# Fitting a nanobody to a NUDIX hydrolase

This site on a NUDIX-family hydrolase from Bacillota poses a problem of mixed chemistry: a binder must cover small nonpolar patches while accommodating the acidic and basic side chains around them. Our binder is a 125-residue nanobody. All structures here are computed, so every effect on binding is a prediction and not a measurement.

Target sequence: MHDLTQKTRKKDIIFEGQILRVRKDEAEMPDGQIVEREVVEHPGGVGIALENEDGKFFLVRQWRYAQEQETLEFPAGKKEKGEDPLMTAMREIVEETGYEGCDWKYLGSMMPTPAYDTEVIELYYARKGAFRGQHLDSDEDLDVAAYSLEELTDAVLAGKLRDAKTMYLTLLLRELRARGEI

Starting nanobody: QVQLQESGGGLVQAGGSLRLSCAASGGTISNYDIGWFRQAPGKEREFVAASYARGDYTYYADSVRGRFTISRDNAKNTVYLEMNSLKPEDTAVYYCAAADVRRVDLDPRTGYDFWGQGTQVTVSS

Co-folded model of the target and the binder:
Amino acid sequence: MHDLTQKTRKKDIIFEGQILRVRKDEAEMPDGQIVEREVVEHPGGVGIALENEDGKFFLVRQWRYAQEQETLEFPAGKKEKGEDPLMTAMREIVEETGYEGCDWKYLGSMMPTPAYDTEVIELYYARKGAFRGQHLDSDEDLDVAAYSLEELTDAVLAGKLRDAKTMYLTLLLRELRARGEI
Amino acid sequence: QVQLQESGGGLVQAGGSLRLSCAASGGTISNYDIGWFRQAPGKEREFVAASYARGDYTYYADSVRGRFTISRDNAKNTVYLEMNSLKPEDTAVYYCAAADVRRVDLDPRTGYDFWGQGTQVTVSS
């Protein structure tokens, strides 16, 4: 099995925004060929499966500007500089749902778009804790509702849930529940 | 704004068949989930069937499953409800309704913002 490493020979930053940085790199293929690679840099974030006492999970409905439509997603947020992902998750779940999480469990990470985007999402499970009140940023507007795992699974199969982390978490949680791991 | 017009209702004997049409204008049905509902005199409007625009998925109320079929013809911008093995209890005004796919609602029975005027279906014994 040969080494598939492509070596970066030049990085060229073509856009630098508040969230994203876009590069056009020159990369060397294993055979020495030089190719151009477009890379979107993203700081990464967290996704949180918060379960209430009825066994339902909180999801957020919001407008995704780039997709020009509403989505229904597990709560998520970007990491701040130097922040441990678990601290990000604990902060974001209160901000978006108003509830603290407890009995946190790390579920692994995912790469939603590895072909060109550096984003990595760290995934967590928690049980619903105390209500602290929702505190959305001034440019955020979202609705929160709780759904059973069966409802979410059916929604994935019906094409109604199309956000990658939400589709993945739904099916992962179903499997973990079947194995008694949550 | 999408506008919906039902047609194809009428009087039919029990065991018979009808096909209802829901013609859309002012919008294309590929941008809408389409539902069929019905309302008998003195009763609440009830869900019959739904066709999702994305994923080619259909849902049916238990009372009509196996007897009714919902389908789409994008070229004619029309959704159909094929009703077979009709029973007197299917007697109702039938409405089609549309939900914009850019809005998300996981319940196939809710979230419909645009409604037709209805077509009467009467099933005699």

Numbering runs sequentially along each chain, with no antibody scheme. The nanobody's CDR2 lies against the target's helical A158 and the loop carrying K160 and R162. CDR3 covers the strand from Q69 to L72, and D33 in CDR1 forms a salt bridge with target K160. Each trial modifies the working design, the best so far, and every swap is in the nanobody.

## Trial 1: R54→L, Y59→N, R102→K

In CDR2, R54 hydrogen-bonds to target Q69 and rests against R162, while Y59 grazes D154 and A158. R102, in CDR3, touches Q69 and pairs backbones with E70. These swaps are predicted to make binding much worse. No reliable pose emerges, and the blame cannot be divided among them.

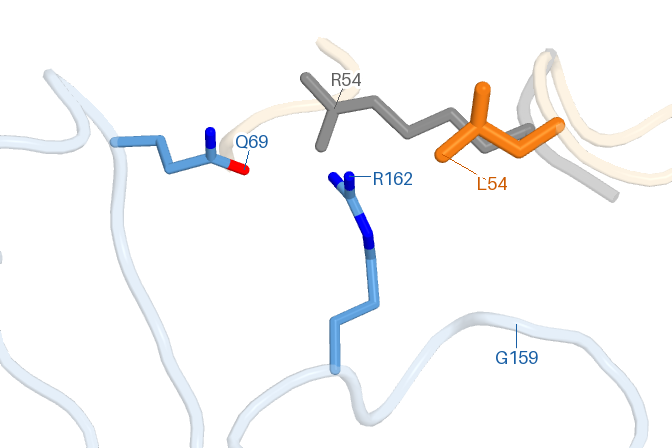
R54→L laid onto the earlier pose near Q69, G159 and R162, with the old side chain gray, the new one orange and target residues blue. Each close-up shows one of several predicted models, with close polar atoms joined by dashes; the discussion ignores those that don't recur across predictions.

## Trial 2: R103→S, V104→W

In CDR3, R103 forms a salt bridge with target E70, and V104 sits against R61, E70, T71 and L72. The predicted takeaway is that binding deteriorates badly. The variant cannot be placed with confidence; removing a salt bridge while adding bulk next door may disrupt the loop's fit.

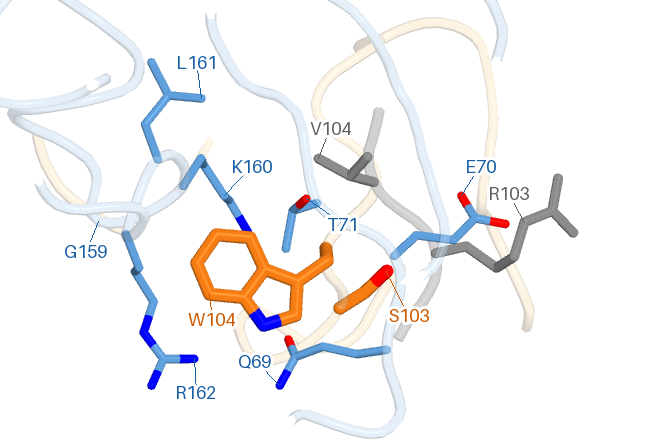
V104→W and R103→S near target Q69–T71 and G159–R162.

## Trial 3: G55→A, V104→W, L106→I

G55 in CDR2 only brushes target A158. V104 lies on the strand around E70, and L106 touches L72, Y147 and A155. With these swaps present, the modelled hold tightens greatly, and this becomes the working design.

A55 now rests on A158, W104 covers R61, E70 and L72 while hydrogen-bonding to E70, and I106 additionally reaches L161. The neighbors shift too: Y57 gains a hydrogen bond to target D154 and contact with L157, V101's backbone bonds to K160, and R102 lets go of Q69 and E70. Fuller nonpolar coverage plausibly helps, though no swap can claim the credit alone. Tryptophan at 104 is evidently acceptable in this company.

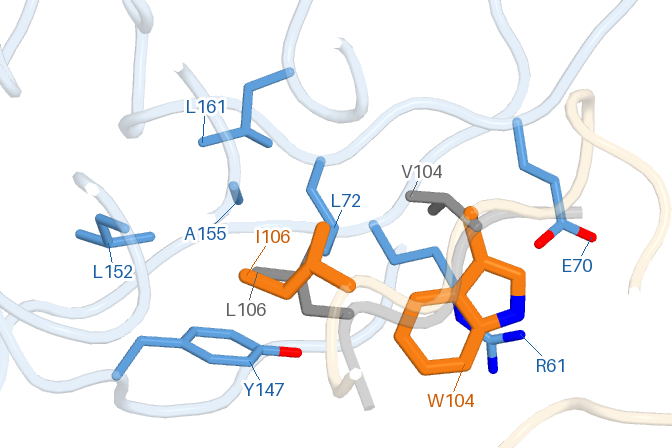
L106→I and V104→W among target R61, E70, L72, Y147, A155 and L161.

## Trial 4: A55→S, Y57→F

Both CDR2 residues touch target A158, and Y57 also meets L157 and hydrogen-bonds to D154. With this pair, predicted binding weakens sharply, leaving no dependable pose. Phenylalanine lacks the hydroxyl for D154, and serine brings one to a nonpolar contact; either could be costly.

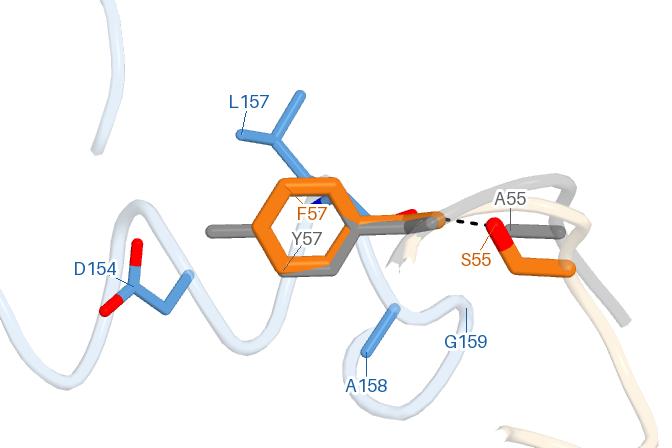
Y57→F and A55→S beside target D154, L157 and A158.

## Trial 5: Y59→D, R102→S

Y59 skims target D154, and R102 now hydrogen-bonds to the backbone of E68. The variant is likely a far poorer binder than the working design. Neither new residue holds a steady contact. P108 picks up target A158, but Y57 loses D154 and A158, and Y52 loses K160. An aspartate near the acidic D154 may be pushing CDR2 away.

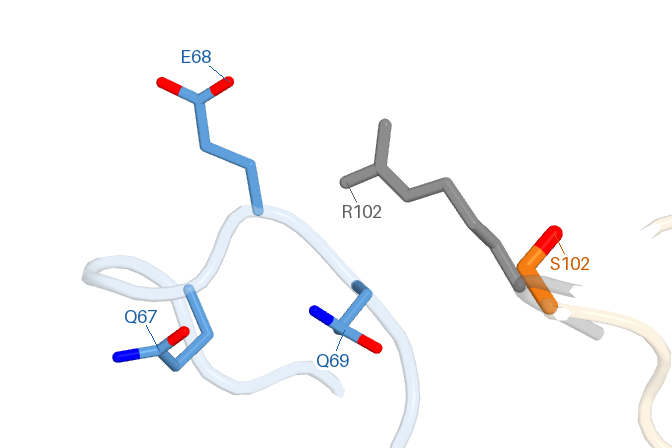
R102→S beside target Q67, E68 and Q69.

## Trial 6: R54→I, Y59→V, R103→S

R54 leans on target R162 despite their like charges, Y59 is at the fringe of D154, and R103's backbone bonds to K160. The swaps make the nanobody bind much worse in the model, with no trustworthy pose. Any relief of charge repulsion is apparently outweighed.

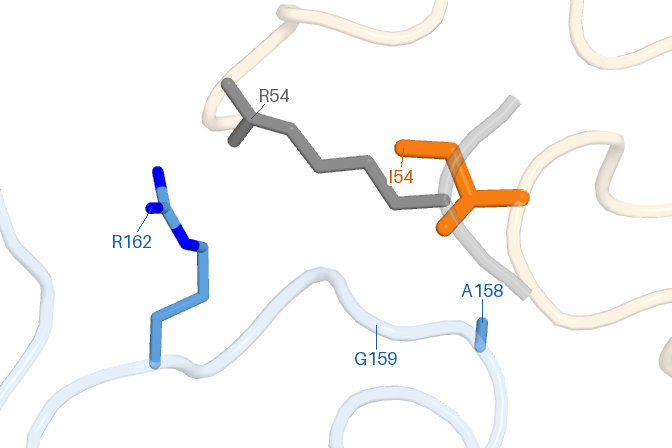
R54→I near target A158, G159 and R162.

## Trial 7: Y57→S

Y57 lays its ring over target L157 and A158 and offers its hydroxyl to D154. Here, predicted binding deteriorates severely, and no convincing complex forms. Serine keeps a hydroxyl, but presumably can neither reach D154 nor cover the helix.

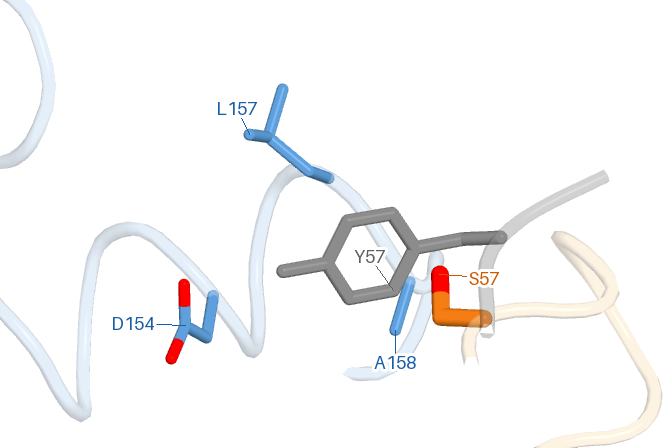
Y57→S facing target D154, L157 and A158.

## Trial 8: T28→S

T28, in CDR1, has no steady contact with the target. With serine there, the grip is expected to stay about the same. S28 makes no contact either, so the lost methyl probably matters little. The working design keeps threonine.

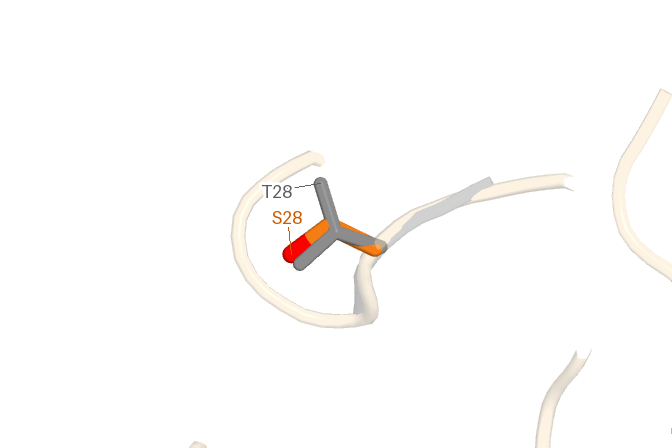
T28→S, with no target residue close enough to draw.

## Trial 9: R102→G

R102 reaches from CDR3 to the backbone of target E68. With glycine, computed binding weakens. G102 has no steady partner, and R103 now sits near the like-charged target K160. The lost contact, or a floppier loop, could account for the drop.

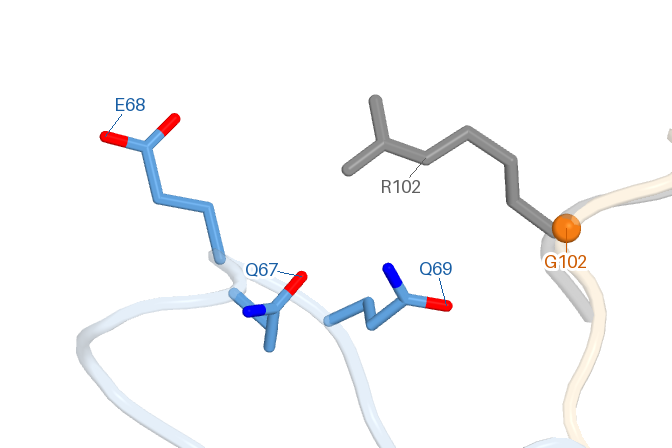
R102→G beside target Q67, E68 and Q69.

## Trial 10: R102→N

This swap replaces the same arginine, bonded to E68, with a short amide. The result is likely a better binder, and it becomes the working design. N102 settles against target Q69. R103 approaches K160 just as it did with glycine, so the difference plausibly lies in having a compact side chain that can meet Q69.

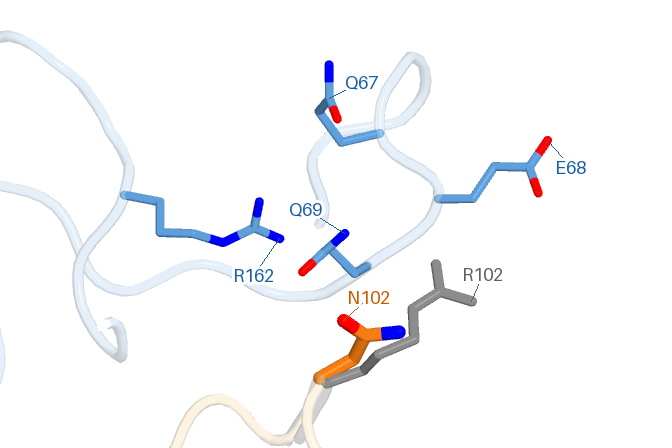
R102→N near target Q67, E68, Q69 and R162.

## Trial 11: R54→L, N102→P, R103→F

R54 touches target R162, N102 touches Q69, and R103 lies close to K160. These swaps are predicted to make binding far worse, and the pose becomes uncertain. All three put nonpolar groups in polar surroundings, and proline also constrains the backbone, so the cause is unresolved.

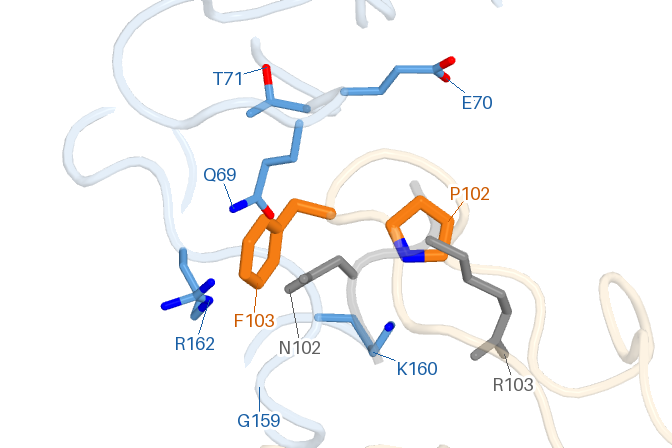
R103→F and N102→P laid onto the earlier pose near target Q69, E70, K160 and R162.

## Trial 12: Y52→F, V101→A, R103→A

Y52 in CDR2 rests on target A158 and K160. V101 bonds to K160 through its backbone, and R103 brings a positive charge near it. On balance, modelled binding holds steady, and the working design is unchanged. F52 keeps the ring's contacts, and both alanines make backbone bonds to K160. The tyrosine hydroxyl and the two trimmed side chains look dispensable, unless gains and losses cancel.

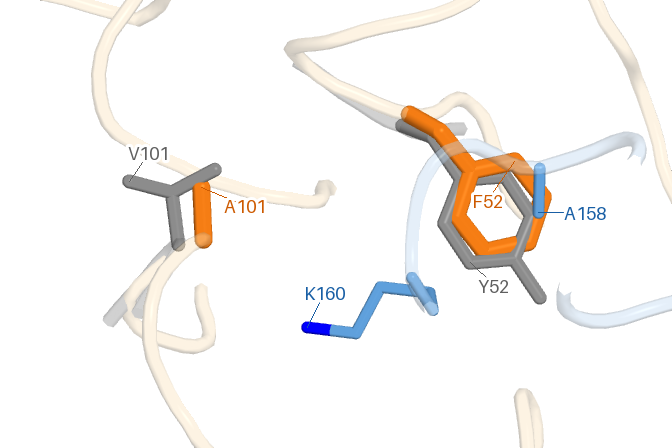
Y52→F and V101→A around target A158 and K160.

## Trial 13: A99→S, R103→S

A99 in CDR3 has no steady target contact, and R103 is still near K160. With both serines present, the predicted hold tightens, and we carry them forward. S103's backbone bonds to K160 without a competing positive charge, while S99 stays out of contact.

Charge relief is a plausible reason, but alanine offered that too in trial 12 without a net gain, and S99 may contribute indirectly. R103→S also appeared in trials 2 and 6, so its setting seems to matter.

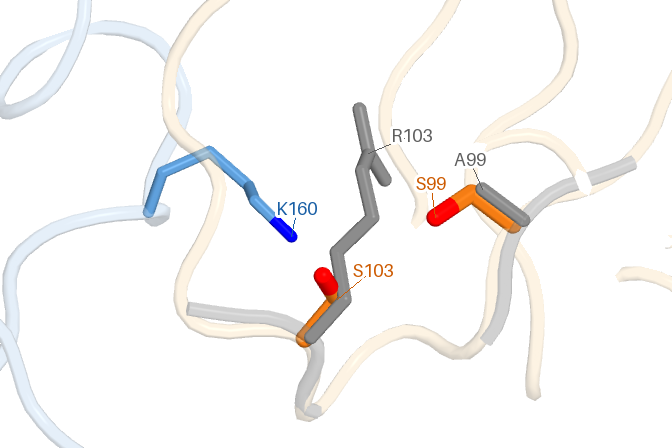
R103→S and A99→S, with target K160.

## Trial 14: Y52→L

The Y52 ring lies against target A158 and K160. With leucine, computed binding weakens drastically, and the nanobody has no well-defined placement. Since phenylalanine preserved those contacts, the flat aromatic shape seems to matter more than hydrophobicity alone.

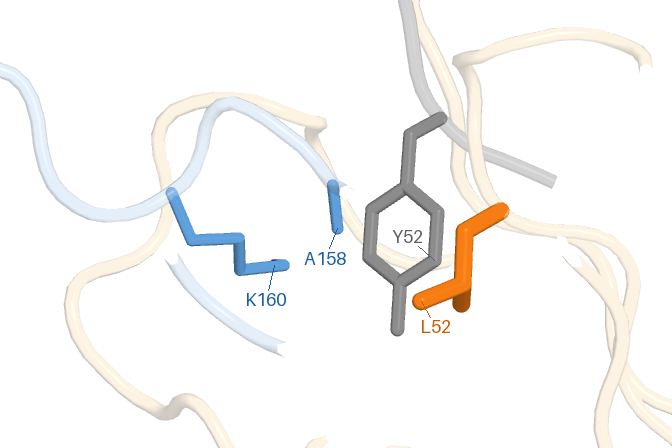
Y52→L beside target A158 and K160.

## Trial 15: Y57→R

Y57 spans target D154, L157 and A158. The arginine variant is likely a much poorer binder. Yet R57 forms a salt bridge with D154 and still touches L157 and A158, and Y59 gains a hydrogen bond to D154. The contacts do not explain the loss; perhaps a flexible chain cannot replace a rigid ring.

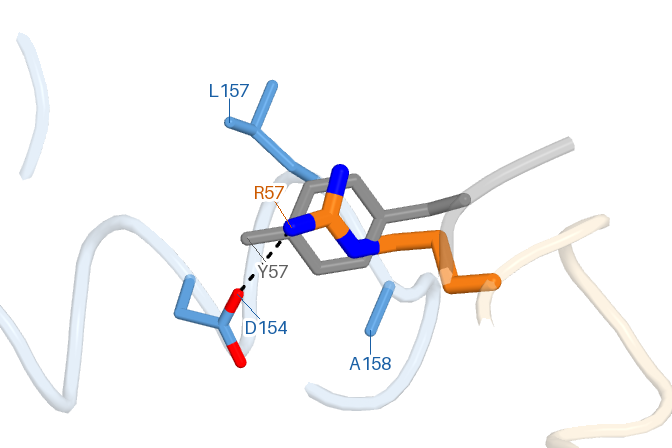
Y57→R against target D154, L157 and A158.

## Trial 16: A55→W, Y59→N, V101→Q

A55 sits on target A158, Y59 grazes D154, and V101's backbone bonds to K160. The swaps are expected to make binding much worse, and no credible pose remains. Tryptophan may overcrowd a space that suits a methyl, though the other swaps could share the blame.

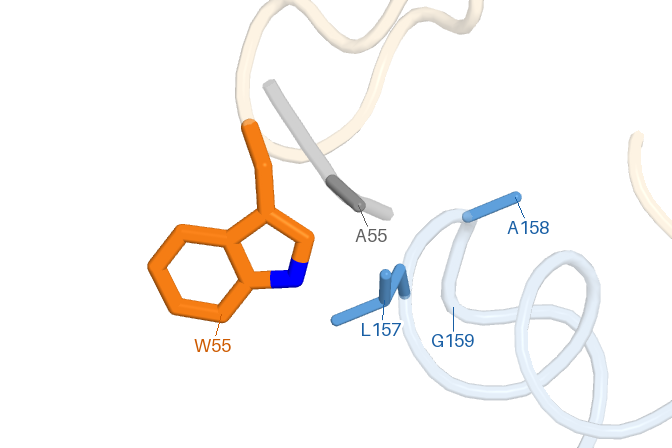
A55→W near target L157, A158 and G159.

## Trial 17: S103→L

S103 holds target K160 through its backbone. The prediction for leucine is that binding deteriorates steeply. L103 has no steady contact, V101 loses its bond to K160, N102 leaves Q69, and W104 loses its bond to E70. The branched, nonpolar side chain seems to unseat this whole stretch of CDR3.

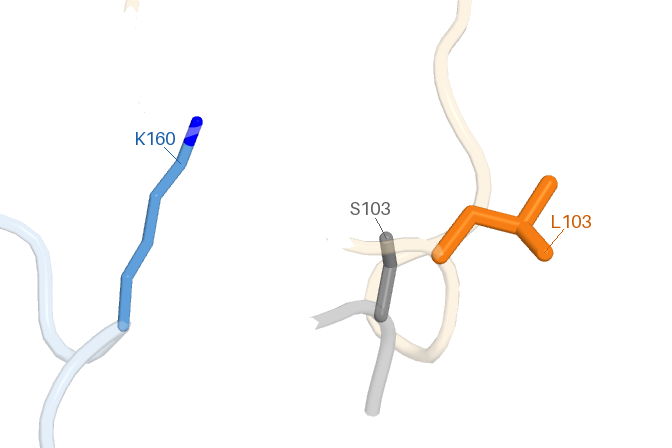
S103→L beside target K160.

## The resulting design

The best design comes from trial 13 and carries G55→A, A99→S, R102→N, R103→S, V104→W and L106→I. It is predicted to bind far better than the starting nanobody, with a confidently modelled interface.

Final nanobody: QVQLQESGGGLVQAGGSLRLSCAASGGTISNYDIGWFRQAPGKEREFVAASYARADYTYYADSVRGRFTISRDNAKNTVYLEMNSLKPEDTAVYYCAASDVNSWDIDPRTGYDFWGQGTQVTVSS

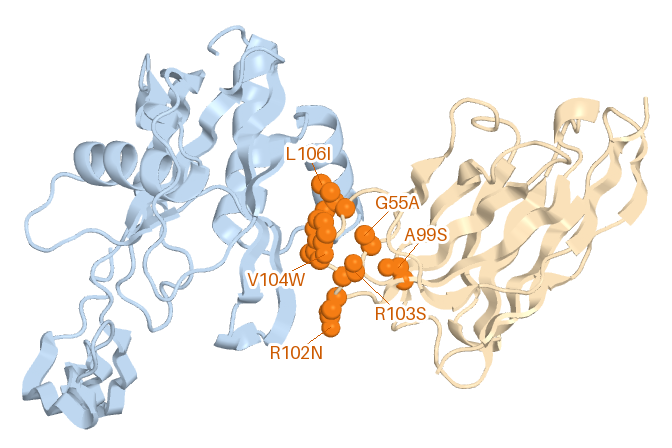
The final complex, with the target pale blue, the nanobody pale orange and side chains that differ from the start as orange spheres.

## What this target wants from a binder

In CDR2, the predictions favor aromatic rings and a small side chain around target A158: tyrosine at 57, reaching D154 and L157, tyrosine or perhaps phenylalanine at 52, and alanine at 55.

In CDR3, they favor compact polar residues followed by nonpolar bulk. N102 meets target Q69, and S103 joins V101 in offering backbone bonds to K160, which also pairs with the nanobody's D33. W104 covers target R61 and E70, and I106 fills the patch formed by L72, Y147, A155 and L161, though these two gained only as part of a group.

The predictions argue against serine or arginine at 57, leucine at 52 or 103, and glycine at 102. R54 and Y59 are safest left alone: every variant changing them fared far worse in the models, although neither was ever swapped by itself.